Designing a minibinder against an HU family DNA-binding protein

A phenylalanine on one of the target's strands was the most distinctive residue of this site, with four side chains of the starting binder gathered around it. The target was an HU family DNA-binding protein from Gammaproteobacteria, and the binder was an 87-residue chain of three helices. Every structure and outcome described here was computed, and none was measured.

Target sequence: MTNNTFNKSDLSEKISGSLNLSSSLTSDYLAQLCGVLASSIALKNRAEFRDFGSFVKKTIRPRKFINPKTKNVSFLGETHTILFSPSKNLLDD

Starting binder sequence: SSSFEEAARIVAEALLEAAREYAERRGGESEEEFVRRFLRNSRSSLVEIFREHFGEQLPEESLEEAAEAFAELILENAYELLRRLRG

Here is the predicted structure of the unmutated complex.
């Protein structure tokens, strides 16, 4: 029985093996890039990479819901997600 | 470690959404073929991203390897998402 393990550490080791890079070295490069992404998103709500795409923090406003059974009003608080928008020139040719 | 995997997953999801939007416009290209083409066409841009941030610390070959590692991580995530959708 094959274990369909999709945890993140397994994927990192898979990438390291495929590209003949040490797991530690590969992780260091990727972690530093992700640090740049995190800093840009924290400061500017976005990280733009020319001719690749941009990561954008999207804020979903607080919303009001009325429970149809109880008629009680509930609030769903502010939420955040990160989306990626591919560069359009790479989508077309 | 989990941060770079999250970034790759976000990109993969967006590329698969784009592939579905563009599939009828671009002929019989599969979603996987679309993602591979996007990553191939963006390789020099990915190398420039790594060069801009790590170019004083790493030789050119290491920048290229890191960029390729990130692209492969994106592709693996796209493959995983497609496997989930197909069952």
């Amino acid at each position: 029985m094959t274990n369909n393990t999709f945890n993140k550490s397994d994927l990192s080791e898979k990438i390291s093996g495929s590209l003949n890079l040490s797991s530690s070295l590969t992780s260091d490069y990727l972690a530093q890039l992700c640090g740049v992404l995190a800093s840009s998103i924290a400061l500017k709500n976005r990280a733009e990479f020319r001719d690749f795409g941009s990561f954008v923090k999207k804020t979903i406003r607080p919303r009001k819901f009325i429970n149809p059974k109880t008629k009680n009003v509930s609030f769903l608080g502010e939420t955040h997600t990160i989306l990626f928008s591919p560069s359009k020139n790479l989508l077309d040719d | 470690s989990s941060s770079f995997e999250e970034a790759a997953r976000i990109v993969a999801e967006a590329l698969l959404e784009a592939a579905r939007e563009y599939a009828e416009r671009r002929g019989g290209e599969s979603e996987e073929e679309f993602v591979r083409r996007f990553l191939r066409n963006s390789r020099s841009s990915l190398v420039e991203i790594f060069r801009e941030h790590f170019g004083e610390q790493l030789p050119e070959e290491s920048l290229e390897e890191a960029a390729e590692a990130f692209a492969e991580l994106i592709l693996e995530n796209a493959y995983e998402l497609l496997r989930r959708l197909r069952g």

That phenylalanine was target Phe52. On one side of it lay the target's helix from Thr26 to Leu37, and on the other its Phe84, Pro86, Leu90 and Leu91. Each design made several swaps in the template, meaning the best binder up to that point. Swapped residues always belong to the binder.

The first design combined Gln57 to Met, Ala66 to Leu and Glu80 to Ile. Its predicted binding far outperformed the starting binder's, and it became the template. Ala66, on helix 3, had rested against target Tyr29, and the longer leucine reached target Thr26 as well. Neither Met57 nor Ile80 made steady contact. Extra nonpolar burial at 66 was the likeliest explanation, although the swaps were not tested separately.

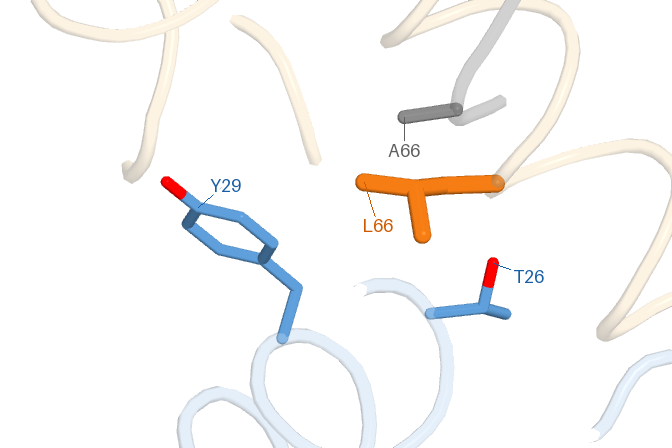
Ala66 to Leu beside target Thr26 and Tyr29, with the old side chain gray, the new one orange and target residues blue. These views use one predicted model apiece and draw its polar contacts as dashes; only those that persist from model to model count as bonds in the text.

Predicted binding after Phe38 to Leu, Glu61 to Gln and Leu66 to Val was much weaker, and the binder could not be placed reliably. Phe38, on helix 2, had touched target Phe52, Pro86, Leu90 and Leu91, while Glu61 had no steady partner. Shortening two well-packed side chains at once may have left gaps in two parts of the interface.

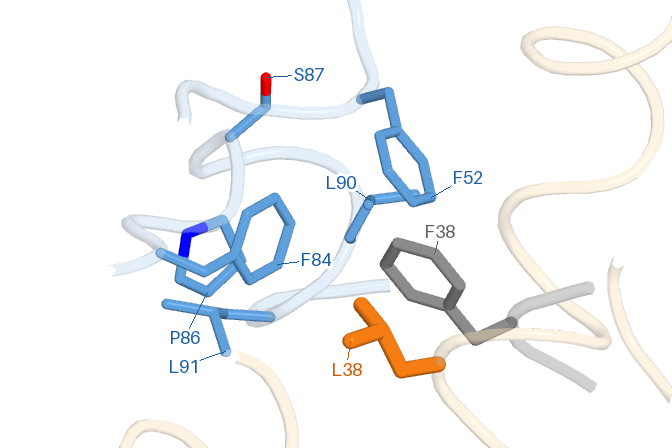
Phe38 to Leu among target Phe52, Pro86, Leu90 and Leu91.

With Phe4 to Leu, Leu58 to Asn and Glu72 to Ala, the complex was predicted to form far less readily. On helix 1, Leu4 kept target Leu30 and gained Cys34, but lost the ring's contacts with target Ser27 and Ala31. Asn58, in a loop, added a hydrogen bond to target Tyr29, and Ala72 met target Ile15. These gains evidently did not cover the cost, perhaps that of losing the broad aromatic face.

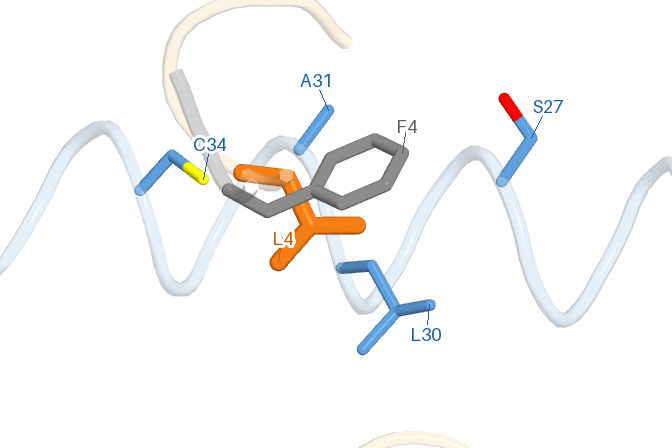
Phe4 to Leu beside target Ser27, Leu30, Ala31 and Cys34.

According to the prediction, the design with Leu15 to Glu, Phe38 to Tyr and Leu58 to Gly bound far worse than the template. No dependable binding arrangement emerged. Leu15 and Phe38 had both lain against target Pro86, so a charge and a hydroxyl were being introduced at a nonpolar patch. Glycine also removed the side chain that had covered target Tyr29.

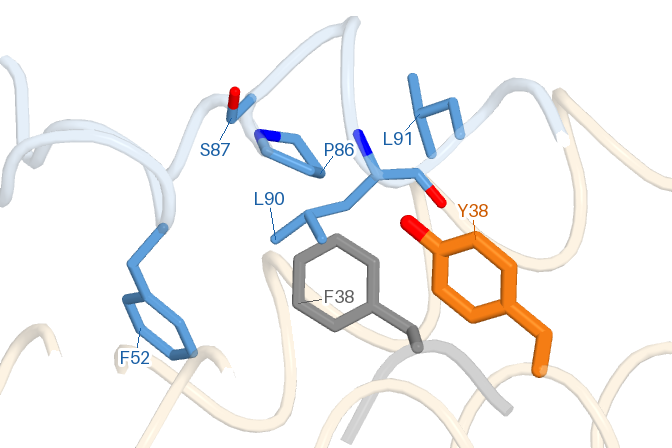
Phe38 to Tyr, overlaid on the template's pose, near target Phe52, Pro86, Leu90 and Leu91.

Tyr22 to Asn, Arg26 to Lys and Leu66 to Ala sent predicted affinity sharply down. Asn22 and Lys26 lost the contacts their predecessors had made with target Leu91 and Asp93, respectively. Ala66 gave up target Thr26 and Tyr29 and only grazed target Leu30. This fitted a need for bulk at 66, though the other losses could have contributed.

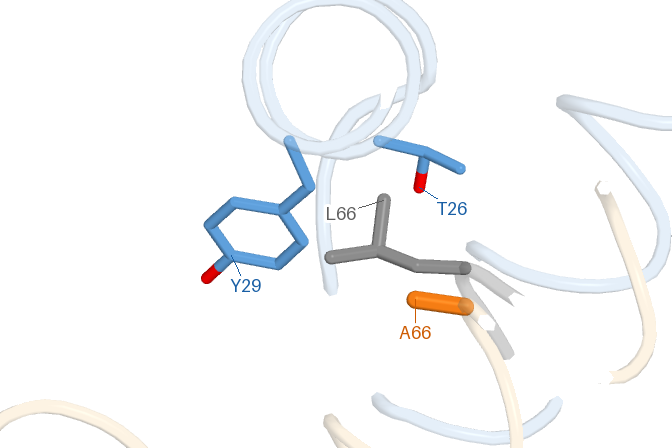
Leu66 to Ala beside target Thr26 and Tyr29.

For Phe38 to His, Glu65 to Leu and Ala69 to Lys, predicted affinity was severely compromised. The binder's position became uncertain. Histidine kept a ring at 38, but a polar one, probably ill suited to the target's leucines and proline. Glu65 had made no steady contact, and Ala69 had just brushed target Thr26, where a long charged lysine may have been hard to accommodate.

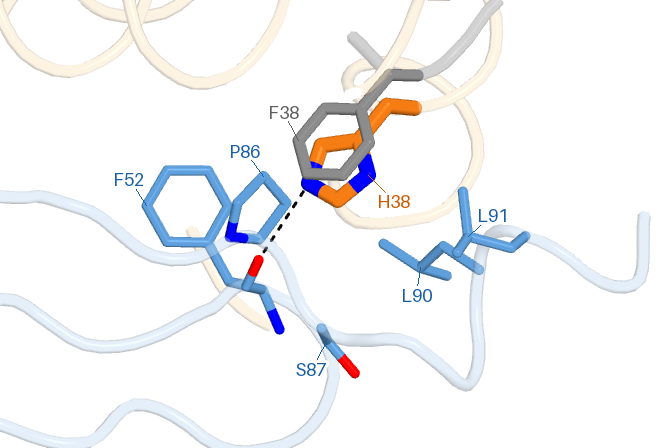
Phe38 to His among target Phe52, Pro86, Leu90 and Leu91.

The design carrying Phe34 to Tyr, Ile49 to Lys and Phe70 to Asn greatly underperformed the template in predicted binding, and yielded no trustworthy model of the complex. Phe34 had touched target Leu91, Ile49 target Leu33 and Phe49, and Phe70 target Leu30. Each swap put a polar group against hydrocarbon, where it would probably shed water without finding a partner.

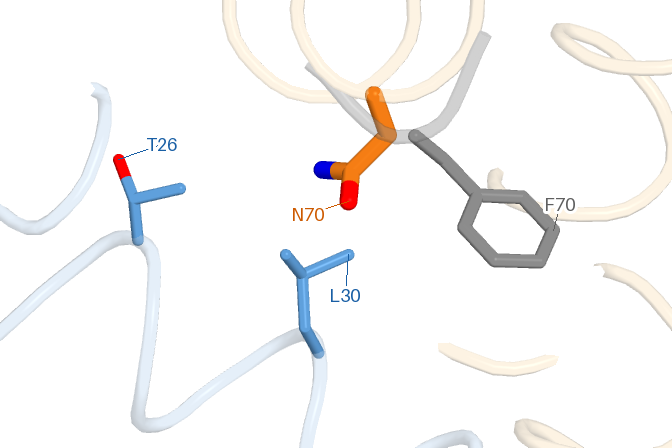
Phe70 to Asn, overlaid on the template's pose, near target Thr26 and Leu30.

Binding after Phe4 to Tyr, Ala7 to Ile and Tyr22 to Glu was predicted to be stronger, and this design became the template. Tyr4 kept the ring's contacts, added target Cys34 and hydrogen-bonded to target Ser27. Ala7 had scarcely reached the target, whereas Ile7 sat against its Cys34, Leu37 and Phe55. Glu22 lost the contact with target Leu91, while binder Arg37 gained a salt bridge to target Asp93. Fuller packing along helix 1 plausibly outweighed the loss.

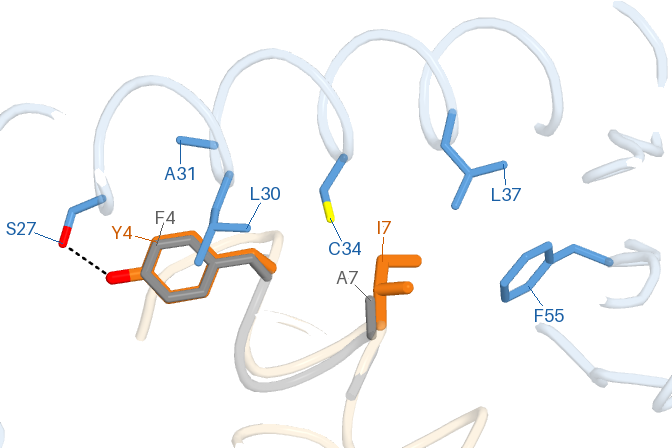
Phe4 to Tyr and Ala7 to Ile near target Ser27, Leu30, Cys34, Leu37 and Phe55.

Upon Ala14 to Asn, Leu15 to Glu and Ser62 to Asp, the modelled complex formed much less readily and had no well-defined arrangement. The original residues had lain against target Phe84, Pro86 and Leu21, respectively. All three partners are nonpolar and offer little to an amide or a carboxylate. Glu15 had now appeared in two heavy losses, though never alone.

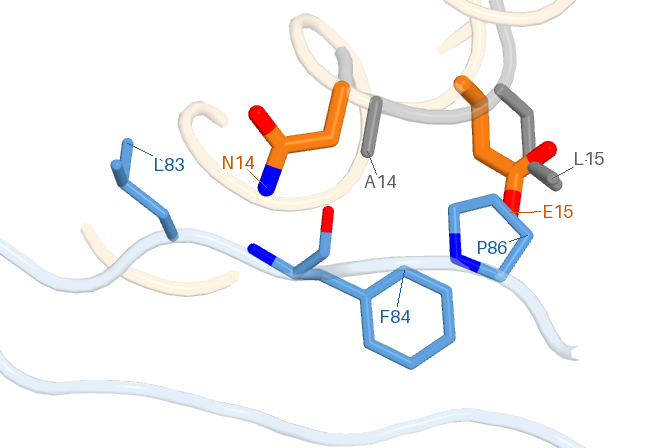
Ala14 to Asn and Leu15 to Glu, overlaid on the template's pose, near target Phe84 and Pro86.

The prediction had the design with Leu15 to Met, Phe38 to Met and Ser45 to Gly binding better than the template, which it replaced. Met15 moved from target Pro86 to Phe52, while Met38 released target Phe52 and kept Pro86, Leu90 and Leu91. The flexible methionines may have shared out this surface more comfortably. Gly45 lost serine's hydrogen bond to the backbone of target Asp51, but binder Asn41 gained one to that of target Leu90. The bond from Tyr4 to target Ser27 also disappeared, so it seemed dispensable.

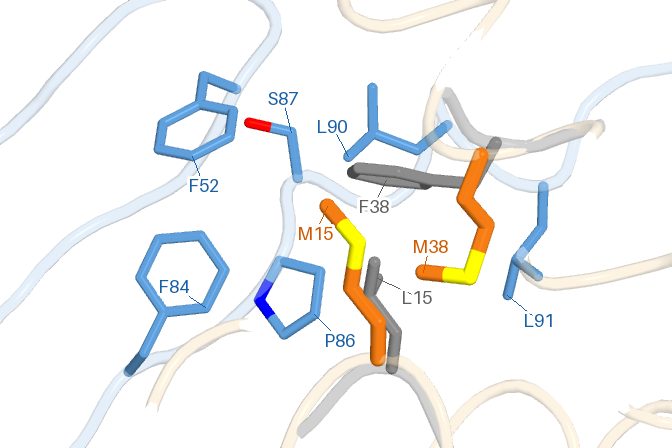
Phe38 to Met and Leu15 to Met among target Phe52, Pro86, Leu90 and Leu91.

Predicted affinity dropped steeply with Ser42 to Trp, Phe50 to Tyr and Glu72 to Asp. Ser42 had touched only target Leu90, and tryptophan added target Phe84 and Pro86. However, the binder shifted, pulling its Val11 off target Phe52 and Phe84 and its Ile7 off target Phe55. Tyr50 lost target Leu30, and position 72 stayed marginal. The large indole may have wedged helix 1 out of place.

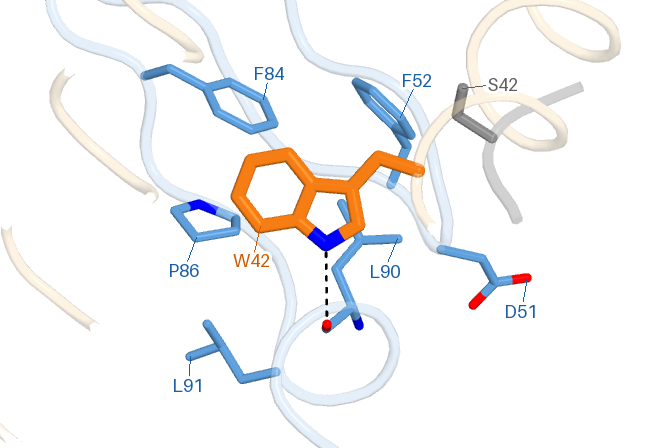
Ser42 to Trp near target Phe52, Phe84, Pro86 and Leu90.

Ile10 to Ala, Asn41 to Val and Glu76 to Ala left predicted affinity badly impaired, with no reliable placement of the binder. Asn41 had hydrogen-bonded to the backbone of target Leu90 and Asp92, which a valine side chain cannot do. Trimming Ile10 probably also uncovered target Ile82, whereas Glu76 had only skimmed target Phe6.

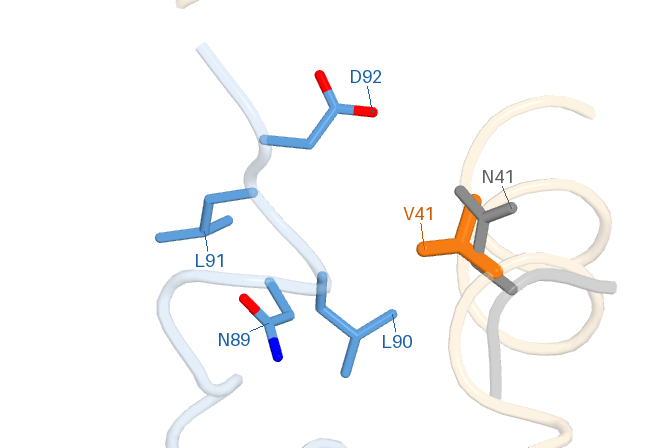
Asn41 to Val beside target Asn89, Leu90, Leu91 and Asp92.

In predicted binding, the design with Met38 to Leu, Asn41 to Val and Glu72 to Trp fell far short of the template. Again no convincing complex was found. Besides removing the hydrogen bonds at 41, it set a branched side chain against target Pro86, Leu90 and Leu91. Leucine at 38 had now accompanied two large losses, suggesting that shape mattered as well as greasiness. Glu72 had hardly touched the target, so the role of tryptophan was unclear.

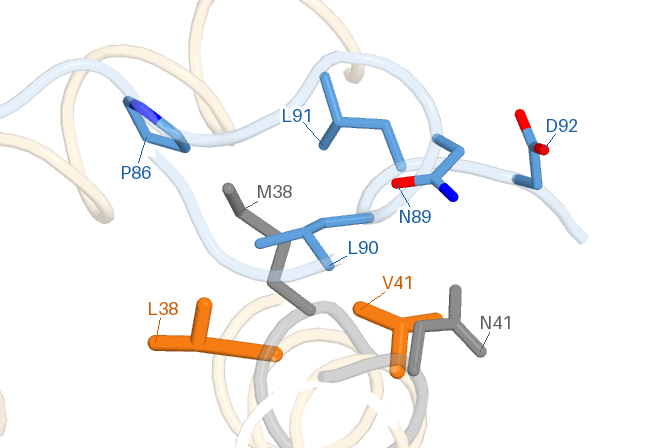
Asn41 to Val and Met38 to Leu, overlaid on the template's pose, near target Pro86, Leu90, Leu91 and Asp92.

Expected binding after Glu61 to Arg, Ala69 to Gly and Ile74 to Ala was far weaker. All three sat on helix 3, and none of the replacements held a steady contact. Glu61 had hydrogen-bonded to target Asn20, and Ile74 had leaned on target Phe52. Binder Glu65 also lost its bond to the backbone of target Asn20. Glycine may additionally have loosened the helix.

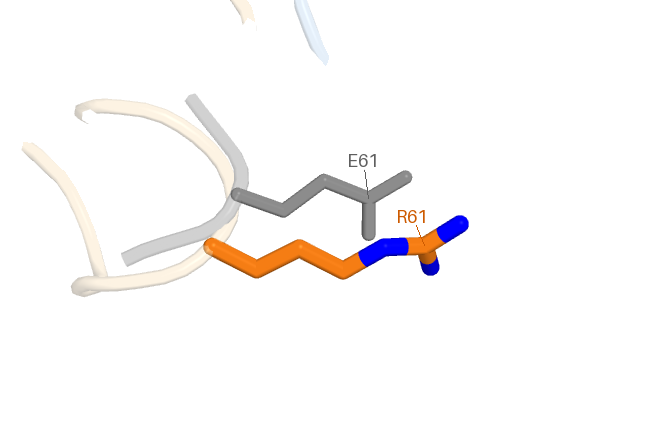
Glu61 to Arg, with the old binder overlaid on the new pose and no target residue close enough to draw.

With Tyr4 to Phe, Met38 to Phe and Asn41 to Lys, the complex was computed to form less readily. Phe4 lost target Ala31, and Phe38 touched the same residues as methionine had. Lys41 still bonded to the target's backbone, at Asn89 and Asp92, but left target Leu90. Retaining a hydrogen-bond donor may explain why this loss was milder than those involving valine.

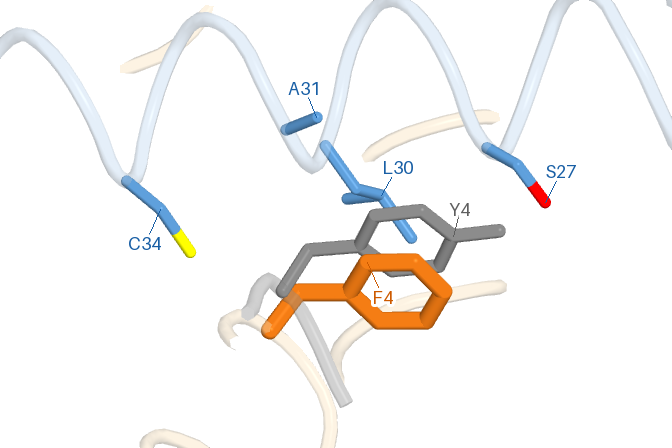
Tyr4 to Phe beside target Ser27, Leu30, Ala31 and Cys34.

According to the prediction, the design with Ala14 to Gln, Met15 to Phe and Glu76 to Leu bound worse than the template. Gln14 kept target Phe84 and Pro86, and Leu76 gained target Leu11. Phe15 exchanged target Phe52 for Phe84, Pro86 and Leu90. Farther away, binder Glu61, Ser62 and Glu65 lost contacts with target Asn20 and Leu21, so added bulk may have tilted the binder.

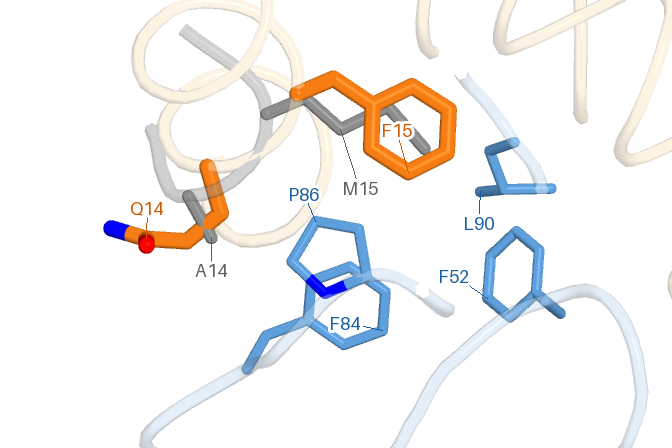
Met15 to Phe and Ala14 to Gln among target Phe52, Phe84, Pro86 and Leu90.

Val11 to Phe, Ala69 to Val and Glu76 to Ala lowered predicted affinity considerably. Val11 had nestled among target Phe52, Phe55 and Phe84. Phenylalanine kept only target Phe55, reaching target Leu37 and Ile41 as the binder shifted. Val69 and Ala76 picked up target Ile15 and Phe6, respectively. The ring was probably too large for the space that valine had filled.

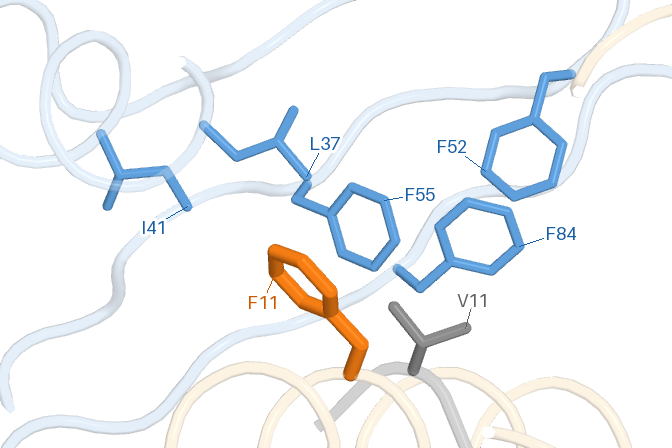
Val11 to Phe among target Leu37, Ile41, Phe52, Phe55 and Phe84.

The best design overall was the template created by Leu15 to Met, Phe38 to Met and Ser45 to Gly. It also carried Tyr4, Ile7, Glu22, Met57, Leu66 and Ile80 from earlier templates. It was predicted to bind far better than the starting binder, with a confidently modelled interface.

Final binder sequence: SSSYEEIARIVAEAMLEAAREEAERRGGESEEEFVRRMLRNSRSGLVEIFREHFGEMLPEESLEELAEAFAELILENAYILLRRLRG

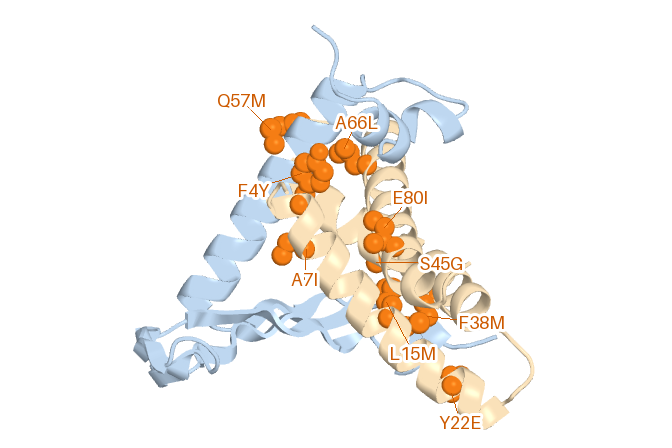
The final complex, with the target pale blue, the binder pale orange and side chains that differ from the start as orange spheres.

Because swaps came in groups, the preferences at single positions remained inferences. The predictions favored broad nonpolar coverage of the target's helix from Thr26 to Cys34, supplied by binder Tyr4, Ile7, Ile49, Phe50, Phe54, Leu58, Leu66 and Phe70. At the target's Phe52, Phe84 and Pro86, fit seemed to matter more than bulk: compact binder residues at 11, 14 and 42, methionine at 15 and isoleucine at 74. Binder position 38, facing target Pro86, Leu90 and Leu91, did best with methionine and also accommodated phenylalanine.

At the edges, the predictions favored binder Asn41 on the target's backbone at Leu90 and Asp92, arginines at 26 and 37 beside target Asp93, and glutamates at 61 and 65 beside target Asn20. They disfavored charged or polar replacements on the nonpolar patches, smaller side chains at 4 and 66, leucine at 38, valine at 41, and large rings at 11 or 42, where new contacts came with a displaced binder.